Biochemist: The target is an aminotransferase class V domain-containing protein from Archaea, possibly one domain of it: MEGDFFVTDILSVQRLRAIARDEIMKWSKGTVYPASGSSKYSDSSSMAIEEARQKIESLLPGGNIWFTSGPDEAANWAIKGLAAAQRRKGNKSIATSDSHLSILNAIRSIQGDGEVVSSATSAINIETGVLLNIHEWSQNVQENYPHARRIIDARGAIGRIELEPLTRHSDAIILDSETSGGPSGVGALWIRTGVRIEPLIHGSGQERGRRSGTVPVGLVRAFAAACNEAELNRIKNTELWNNHHSRLEETIRSAGGIVHGETEPRAPGITCASIPGDFAEIRIQYLEEKGIIASPASGCSSTAGKPSHVLTSMGIDADTAMRSLRFSLPEDTNSSDLERLLEALQN
The starting binder is a 94-residue minibinder: HPLFDEFDELSKRVLAQFERRAERNEQARVYAKVLRRLRRKARRLERILDANPDDPDVRENVLAQIRHLLIIAYYARDQYREIVRQERRERRRR
Where do the two meet?

Structural biologist: Helices 2 and 3 of the binder lie on a target surface made of the helix around Glu281 to Lys290, parts of two more helices (Ser301 to Ala304, Ala318 to Arg323), and the loops at Gly277 to Phe279 and Gly305 to Pro307. It mixes acids (Asp278, Glu281, Glu289, Asp319) with greasy side chains (Phe279, Ile282, Met322). The structures are computed, and so is the direction of every binding change; no measurement has confirmed either.

Biochemist: The first round has three edits: methionine in place of Lys33, glutamine in place of Tyr75 and tyrosine in place of Gln79. What happens?

Structural biologist: The set is predicted to impair binding badly, so the start remains the best design so far. On helix 2, Lys33 pairs with the target's Glu289; methionine still rests on Gln285 and Glu289 but has no charge to offer. On helix 3, Tyr75 hydrogen-bonds to Asp278 and the backbone of Gly277, and glutamine keeps only contact with Phe279. Tyr79 finds no steady partner. Losing polar and charged contacts probably hurts, though the edits can't be separated.

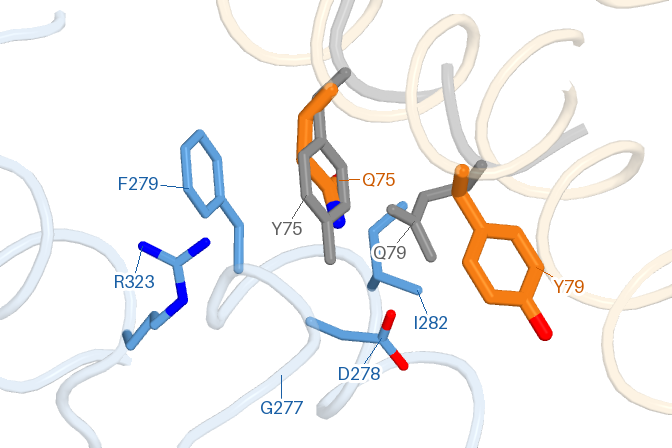
Glutamine in place of Tyr75 and tyrosine in place of Gln79, near the target's Asp278 and Phe279; old side chains are gray, new ones orange and target residues blue. These views use one predicted model apiece and draw its polar contacts as dashes; the text counts only contacts that most of the models share.

Biochemist: Next, from the same start, glycine in place of Ala64 and histidine in place of Tyr75?

Structural biologist: Predicted binding is essentially unchanged, and the pair is not carried forward. His75 still lies against Asp278 and Phe279, and trades the tyrosine's hydrogen bonds for one to the backbone of Phe279. Histidine is also aromatic and polar, which may be why it substitutes well. Position 64 only grazes Gly305 either way.

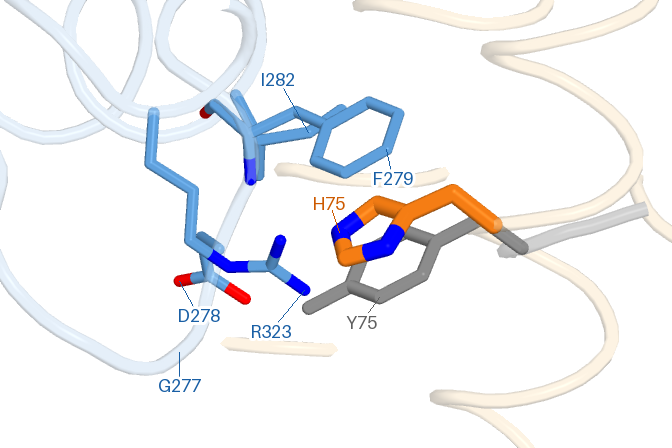
Histidine in place of Tyr75, near the target's Gly277, Asp278 and Phe279.

Biochemist: And lysine in place of Tyr31, arginine in place of Gln65 and isoleucine in place of Tyr75?

Structural biologist: The calculation strongly disfavors this round, and the start stays the best design so far. The model can't place this binder reliably, so there are no new contacts to read. In the start, Tyr31 and Tyr75 both hydrogen-bond to Asp278, and Gln65 sits on Ala304. Isoleucine's side chain can't make a hydrogen bond, which may contribute, but no single edit can be blamed.

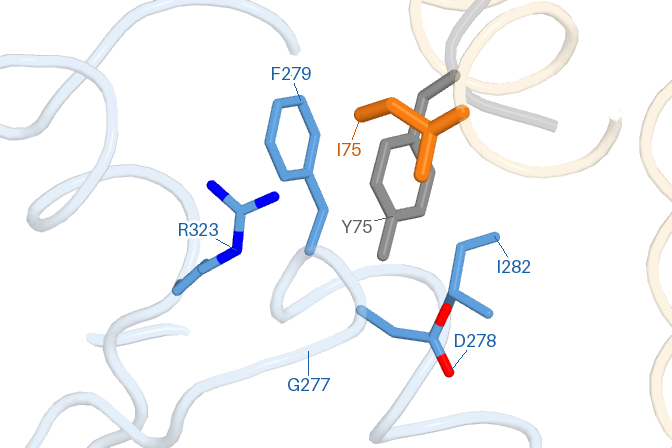
Isoleucine in place of Tyr75, near the target's Asp278 and Phe279.

Biochemist: Suppose histidine in place of Tyr75 comes back, now with isoleucine in place of Ala76?

Structural biologist: Computed binding goes up, plainly, and this pair becomes the best design so far. His75 hydrogen-bonds to Asp278 and touches Phe279. Ala76 has no steady contact with the target, while Ile76 reaches Ile282, greasy against greasy. Histidine made little difference when paired with the glycine edit, so Ile76 is the likelier source of the gain, though it isn't tested alone.

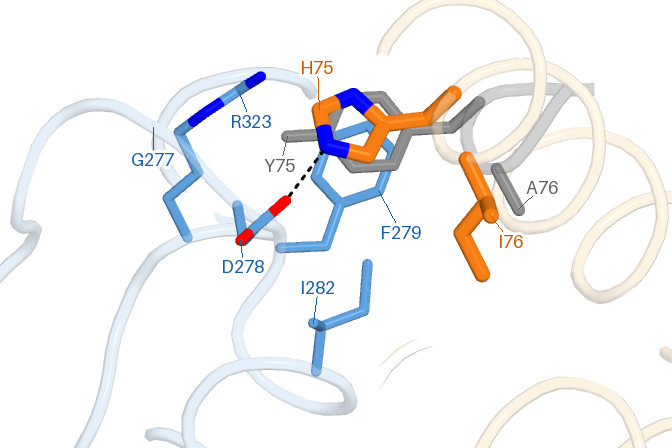
Histidine in place of Tyr75 and isoleucine in place of Ala76, near the target's Asp278, Phe279 and Ile282.

Biochemist: On that design, glutamate in place of Gln27 and methionine in place of Gln65?

Structural biologist: The predicted effect is close to nil, so neither edit is kept. Gln27, on helix 2, gives up a hydrogen bond to Asp278 when it becomes glutamate, perhaps because two acids repel. Met65 sits on Ala304 much as glutamine does. The contacts don't show why the lost hydrogen bond costs so little.

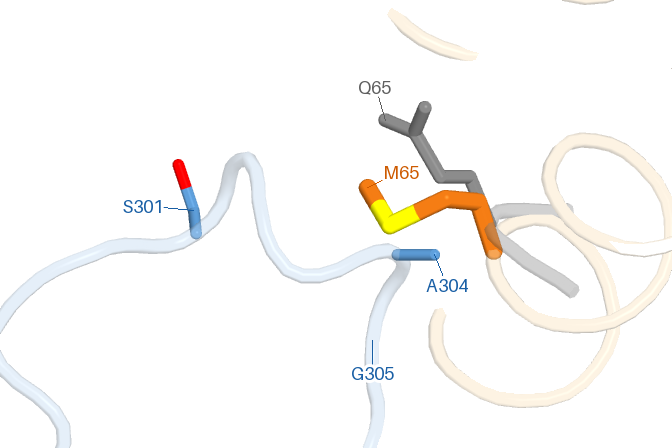
Methionine in place of Gln65, near the target's Ser301, Ala304 and Gly305.

Biochemist: Now three on helix 3: glycine in place of Ala64, glutamine in place of His68 and lysine in place of Ile71?

Structural biologist: Together they are predicted to improve binding, and all three are carried forward. Ile71 rests on Phe279 and Met322; Lys71 keeps both contacts and adds a salt bridge to Asp319. That opposite charge is a plausible reason for the gain. Gln68 keeps Met322 but drops His68's hydrogen bond to Glu281, while the binder's Arg37 now pairs with that glutamate. The round doesn't divide the credit.

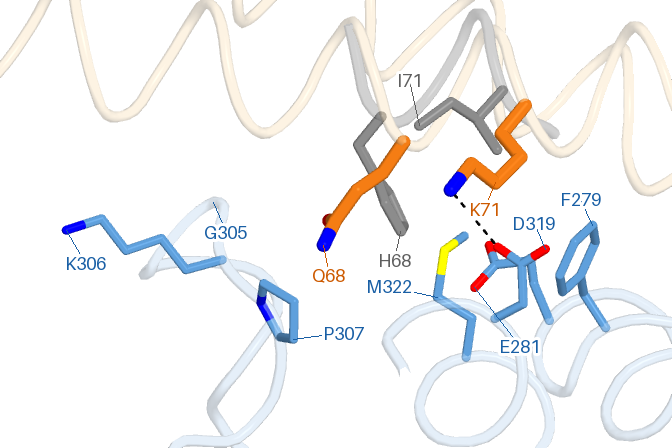
Glutamine in place of His68 and lysine in place of Ile71, near the target's Phe279, Glu281, Asp319 and Met322.

Biochemist: What about serine in place of Glu26, isoleucine in place of Val30 and aspartate in place of Asn61?

Structural biologist: Predicted binding is reduced, and the best design so far stands. Ser26 is too short and uncharged to replace the salt bridge from Glu26 to Lys290. Ile30 gains contact with Glu289 while keeping Gln285 and Tyr286. Asp61 loses the hydrogen bonds that Asn61 makes to the backbone of Thr303 and Ala304. The lost polar contacts probably outweigh the added greasy one.

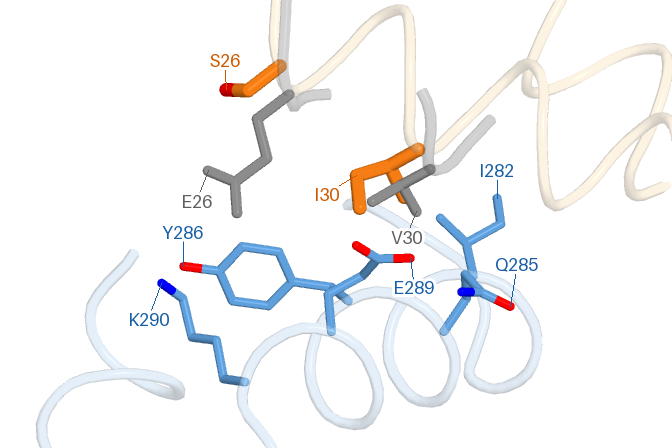
Isoleucine in place of Val30 and serine in place of Glu26, near the target's Gln285, Tyr286, Glu289 and Lys290.

Biochemist: Then asparagine in place of Leu38, arginine in place of Ile48 and alanine in place of Arg81?

Structural biologist: This round is favored by the calculation, and its three edits join the best design so far. Leu38 lies against Glu281, whereas Asn38 hydrogen-bonds to it; a polar side chain probably suits an acid better. Positions 48 and 81 have no steady contact with the target before or after, so the interface doesn't reveal what they contribute.

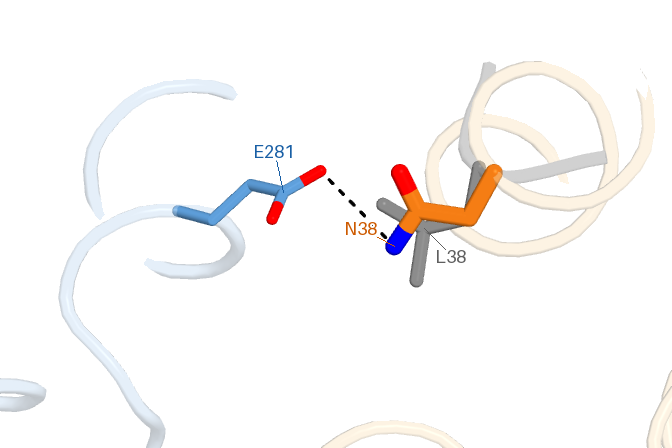
Asparagine in place of Leu38, near the target's Glu281.

Biochemist: Back on helix 2, phenylalanine in place of Val30 and glutamine in place of Val34, with glutamine in place of Asn61 on helix 3?

Structural biologist: Computed binding drops sharply, and nothing is kept. Phe30 touches more of the target than valine does, adding Ile282 and Glu289. Gln34 hydrogen-bonds to Glu281 but no longer covers Gln285, and Gln61 loses asparagine's backbone hydrogen bonds. Nearby, Glu26 lets go of Lys290 and Gln27 of Asp278. The bulk of phenylalanine may disturb its neighbors, but that is only an inference.

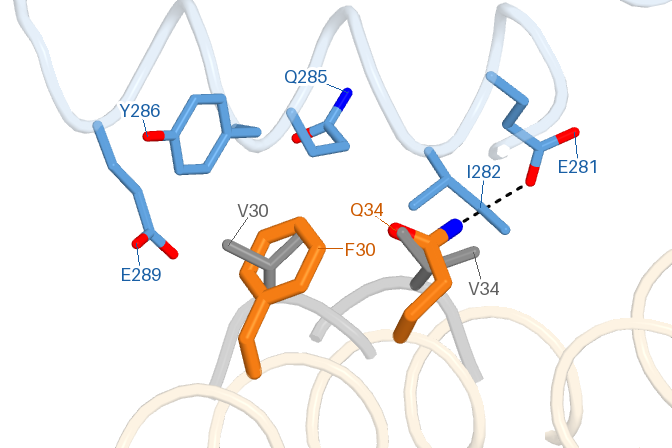
Phenylalanine in place of Val30 and glutamine in place of Val34, near the target's Glu281, Ile282, Gln285 and Tyr286.

Biochemist: Leucine in place of Tyr31 and asparagine in place of Ile72?

Structural biologist: Both together are predicted to impair binding severely, so the best design so far is unchanged. Leu31 can't make tyrosine's hydrogen bond to Asp278 and only grazes Ile282. Ile72 sits among Phe279, Glu281, Ile282 and Met322; Asn72 swaps all that for a hydrogen bond to Glu281. A polar side chain is probably a poor fit for this largely greasy spot.

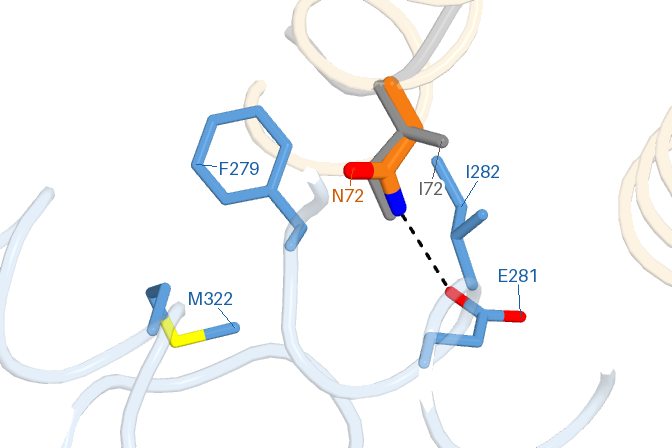
Asparagine in place of Ile72, near the target's Phe279, Glu281, Ile282 and Met322.

Biochemist: Would gentler changes do: glutamine in place of Tyr31, methionine in place of Ile72 and phenylalanine in place of Ile76?

Structural biologist: No, the predicted effect is again strongly negative, and the edits are dropped. Gln31 loses the hydrogen bond to Asp278. Met72 is still greasy but no longer reaches Ile282 or Met322, and Phe76 stays on Ile282 without adding a contact. Shape probably matters here as well as greasiness, though the round can't say at which position.

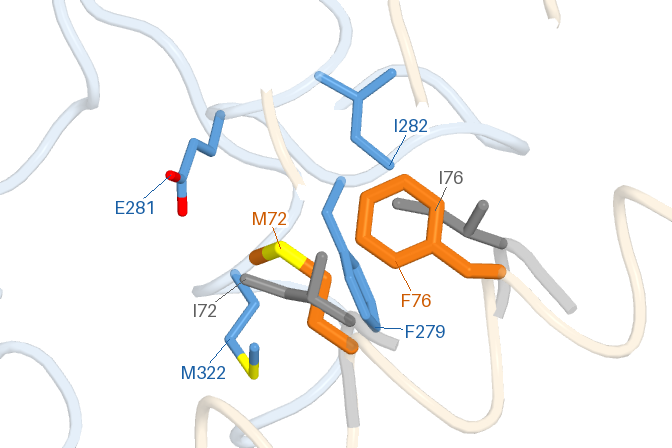
Methionine in place of Ile72 and phenylalanine in place of Ile76, near the target's Phe279, Glu281, Ile282 and Met322.

Biochemist: Alanine returning in place of Gly64, plus arginine in place of Gln68?

Structural biologist: The calculation sees practically no difference, so the best design so far keeps its glycine and glutamine. Ala64 settles on Gly305, while Arg68 holds Met322 but leaves Gly305. One small contact replacing another may explain the balance.

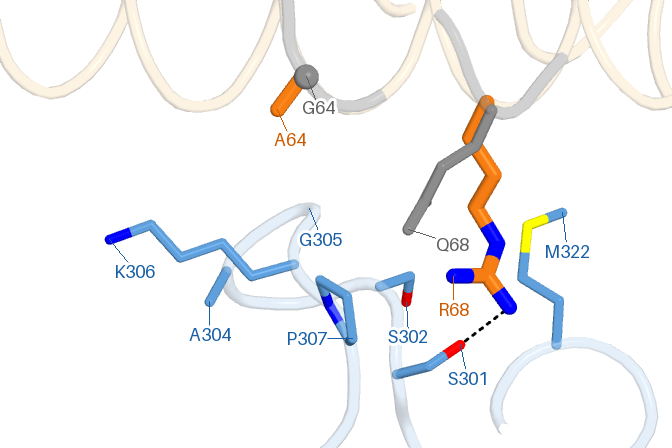
Arginine in place of Gln68 and alanine in place of Gly64, near the target's Ala304, Gly305 and Met322.

Biochemist: Glutamate in place of Lys33, phenylalanine in place of Gln68 and leucine in place of Ile72?

Structural biologist: Predicted binding is greatly reduced, and none of these is carried forward. Glu33 puts a negative charge where lysine pairs with Glu289, so repulsion is a likely part of the cost. Phe68 keeps Gly305 and Met322; Leu72 loses only Met322. Asn61 and Gln65 also lose their hydrogen bonds to the target's backbone, so the damage spreads beyond the edited positions.

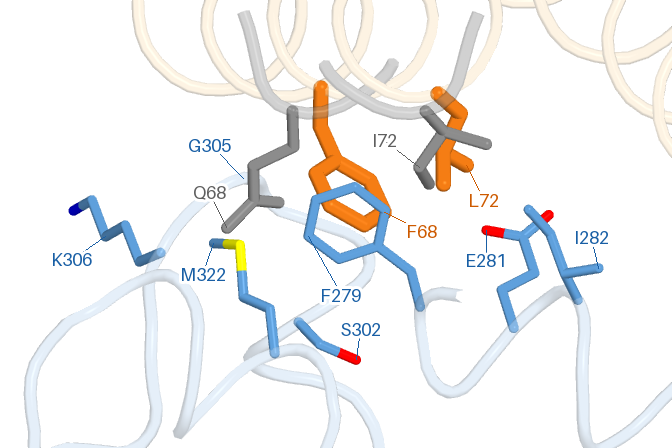
Phenylalanine in place of Gln68 and leucine in place of Ile72, near the target's Phe279, Ile282, Gly305 and Met322.

Biochemist: Alanine in place of Glu26, methionine in place of Asn38 and alanine in place of Lys71?

Structural biologist: This set is disfavored by the calculation, and the best design so far holds. Each edit removes a polar contact: Glu26 with Lys290, Asn38 with Glu281, Lys71 with Asp319. Ala71 is also too short to hold Phe279 and Met322 properly. Lost charge and reach probably both count, in shares the round leaves open.

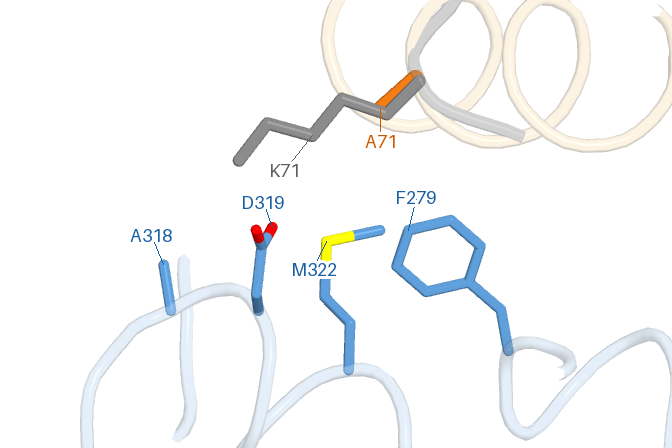
Alanine in place of Lys71, near the target's Phe279, Asp319 and Met322.

Biochemist: Leucine in place of Lys33 and tyrosine in place of Asn61?

Structural biologist: Computed binding goes down, so both are left out. Leu33 stays against Gln285 and Glu289 without the salt bridge. Tyr61 lies on Ala304 but loses asparagine's hydrogen bonds to the backbone of Thr303 and Ala304. New salt bridges from Arg29 to Glu289 and from Glu60 to Lys306 evidently don't make up for this in the prediction.

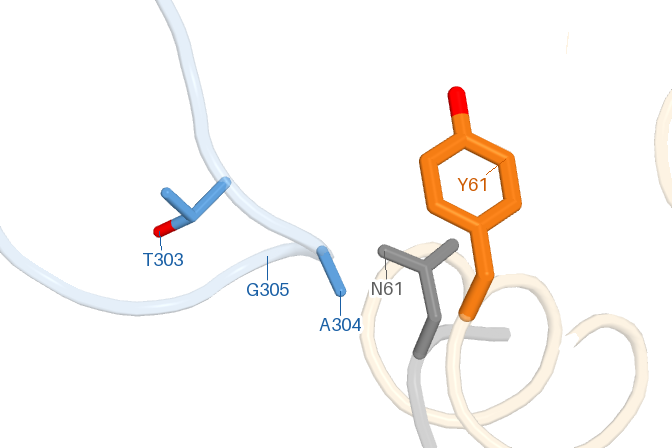
Tyrosine in place of Asn61, near the target's Thr303, Ala304 and Gly305.

Biochemist: And leucine in place of Lys33 with tyrosine in place of Val34 and arginine in place of Lys71?

Structural biologist: The round is predicted to impair binding heavily, and it is not adopted. Tyr34 gains a hydrogen bond to Glu281 but loses Gln285. Leu33 again lacks the charge for Glu289, and Arg71, though still positive, loses both Asp319 and Met322. Arg37 and Asn38 also let go of Glu281. Tyrosine's size may crowd this spot, but three edits at once leave that uncertain.

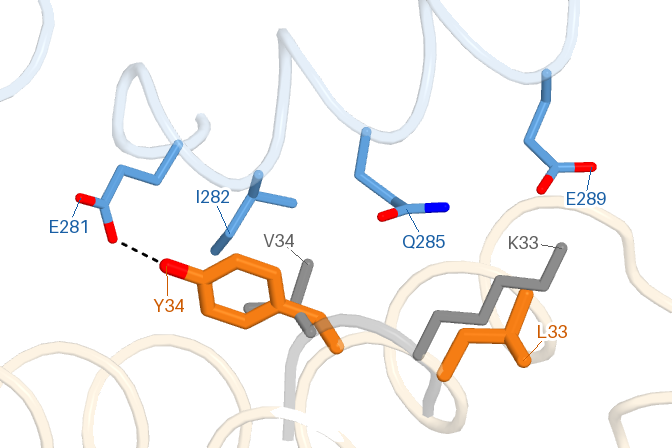
Tyrosine in place of Val34 and leucine in place of Lys33, near the target's Glu281, Ile282, Gln285 and Glu289.

Biochemist: So which design finishes as the best?

Structural biologist: The one that took its last edits at Leu38, Ile48 and Arg81. Computed binding is far better than for the start, and its sequence is: HPLFDEFDELSKRVLAQFERRAERNEQARVYAKVLRRNRRKARRLERRLDANPDDPDVRENVLGQIRQLLKIAYHIRDQYAEIVRQERRERRRR

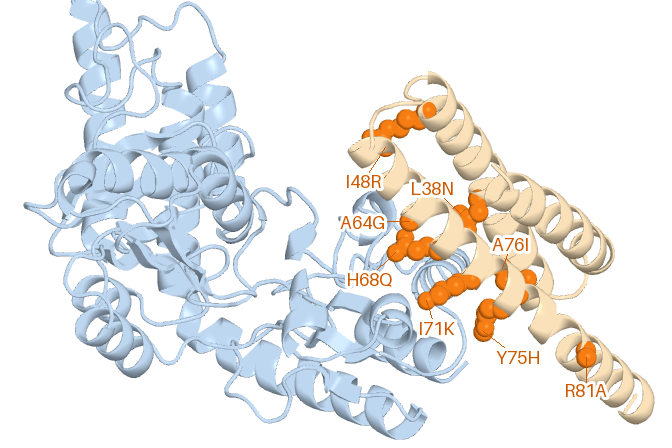
The whole final complex, with the target in pale blue, the binder in pale orange and the side chains that differ from the start as orange spheres.

Biochemist: What does this target want from a binder?

Structural biologist: The predictions favor a greasy core edged with matched polar contacts. In the core, Ile72 and Ile76 meet Phe279, Ile282 and Met322, while Val30 and Val34 cover the helix from Glu281 to Tyr286. Every replacement tried at 30, 34 or 72 falls in a losing round, even greasy ones, so avoid assuming that bigger is better.

Around the core, the target's acids call for partners: Lys33 for Glu289, Lys71 for Asp319, Arg37 and Asn38 for Glu281, and Tyr31 with an aromatic, polar residue at 75 for Asp278. Glu26 answers Lys290, and Asn61 holds the backbone of Thr303 and Ala304. Avoid stripping the charge from 26, 33 or 71, or swapping out Tyr31 or Asn61; every round that does so loses.

Positions 64 and 65 look more tolerant, since glycine or alanine at 64 and methionine at 65 appear in rounds with little change. Position 68 accepts glutamine or arginine. Most edits came in groups, so these are leanings about positions, not proof for any single side chain.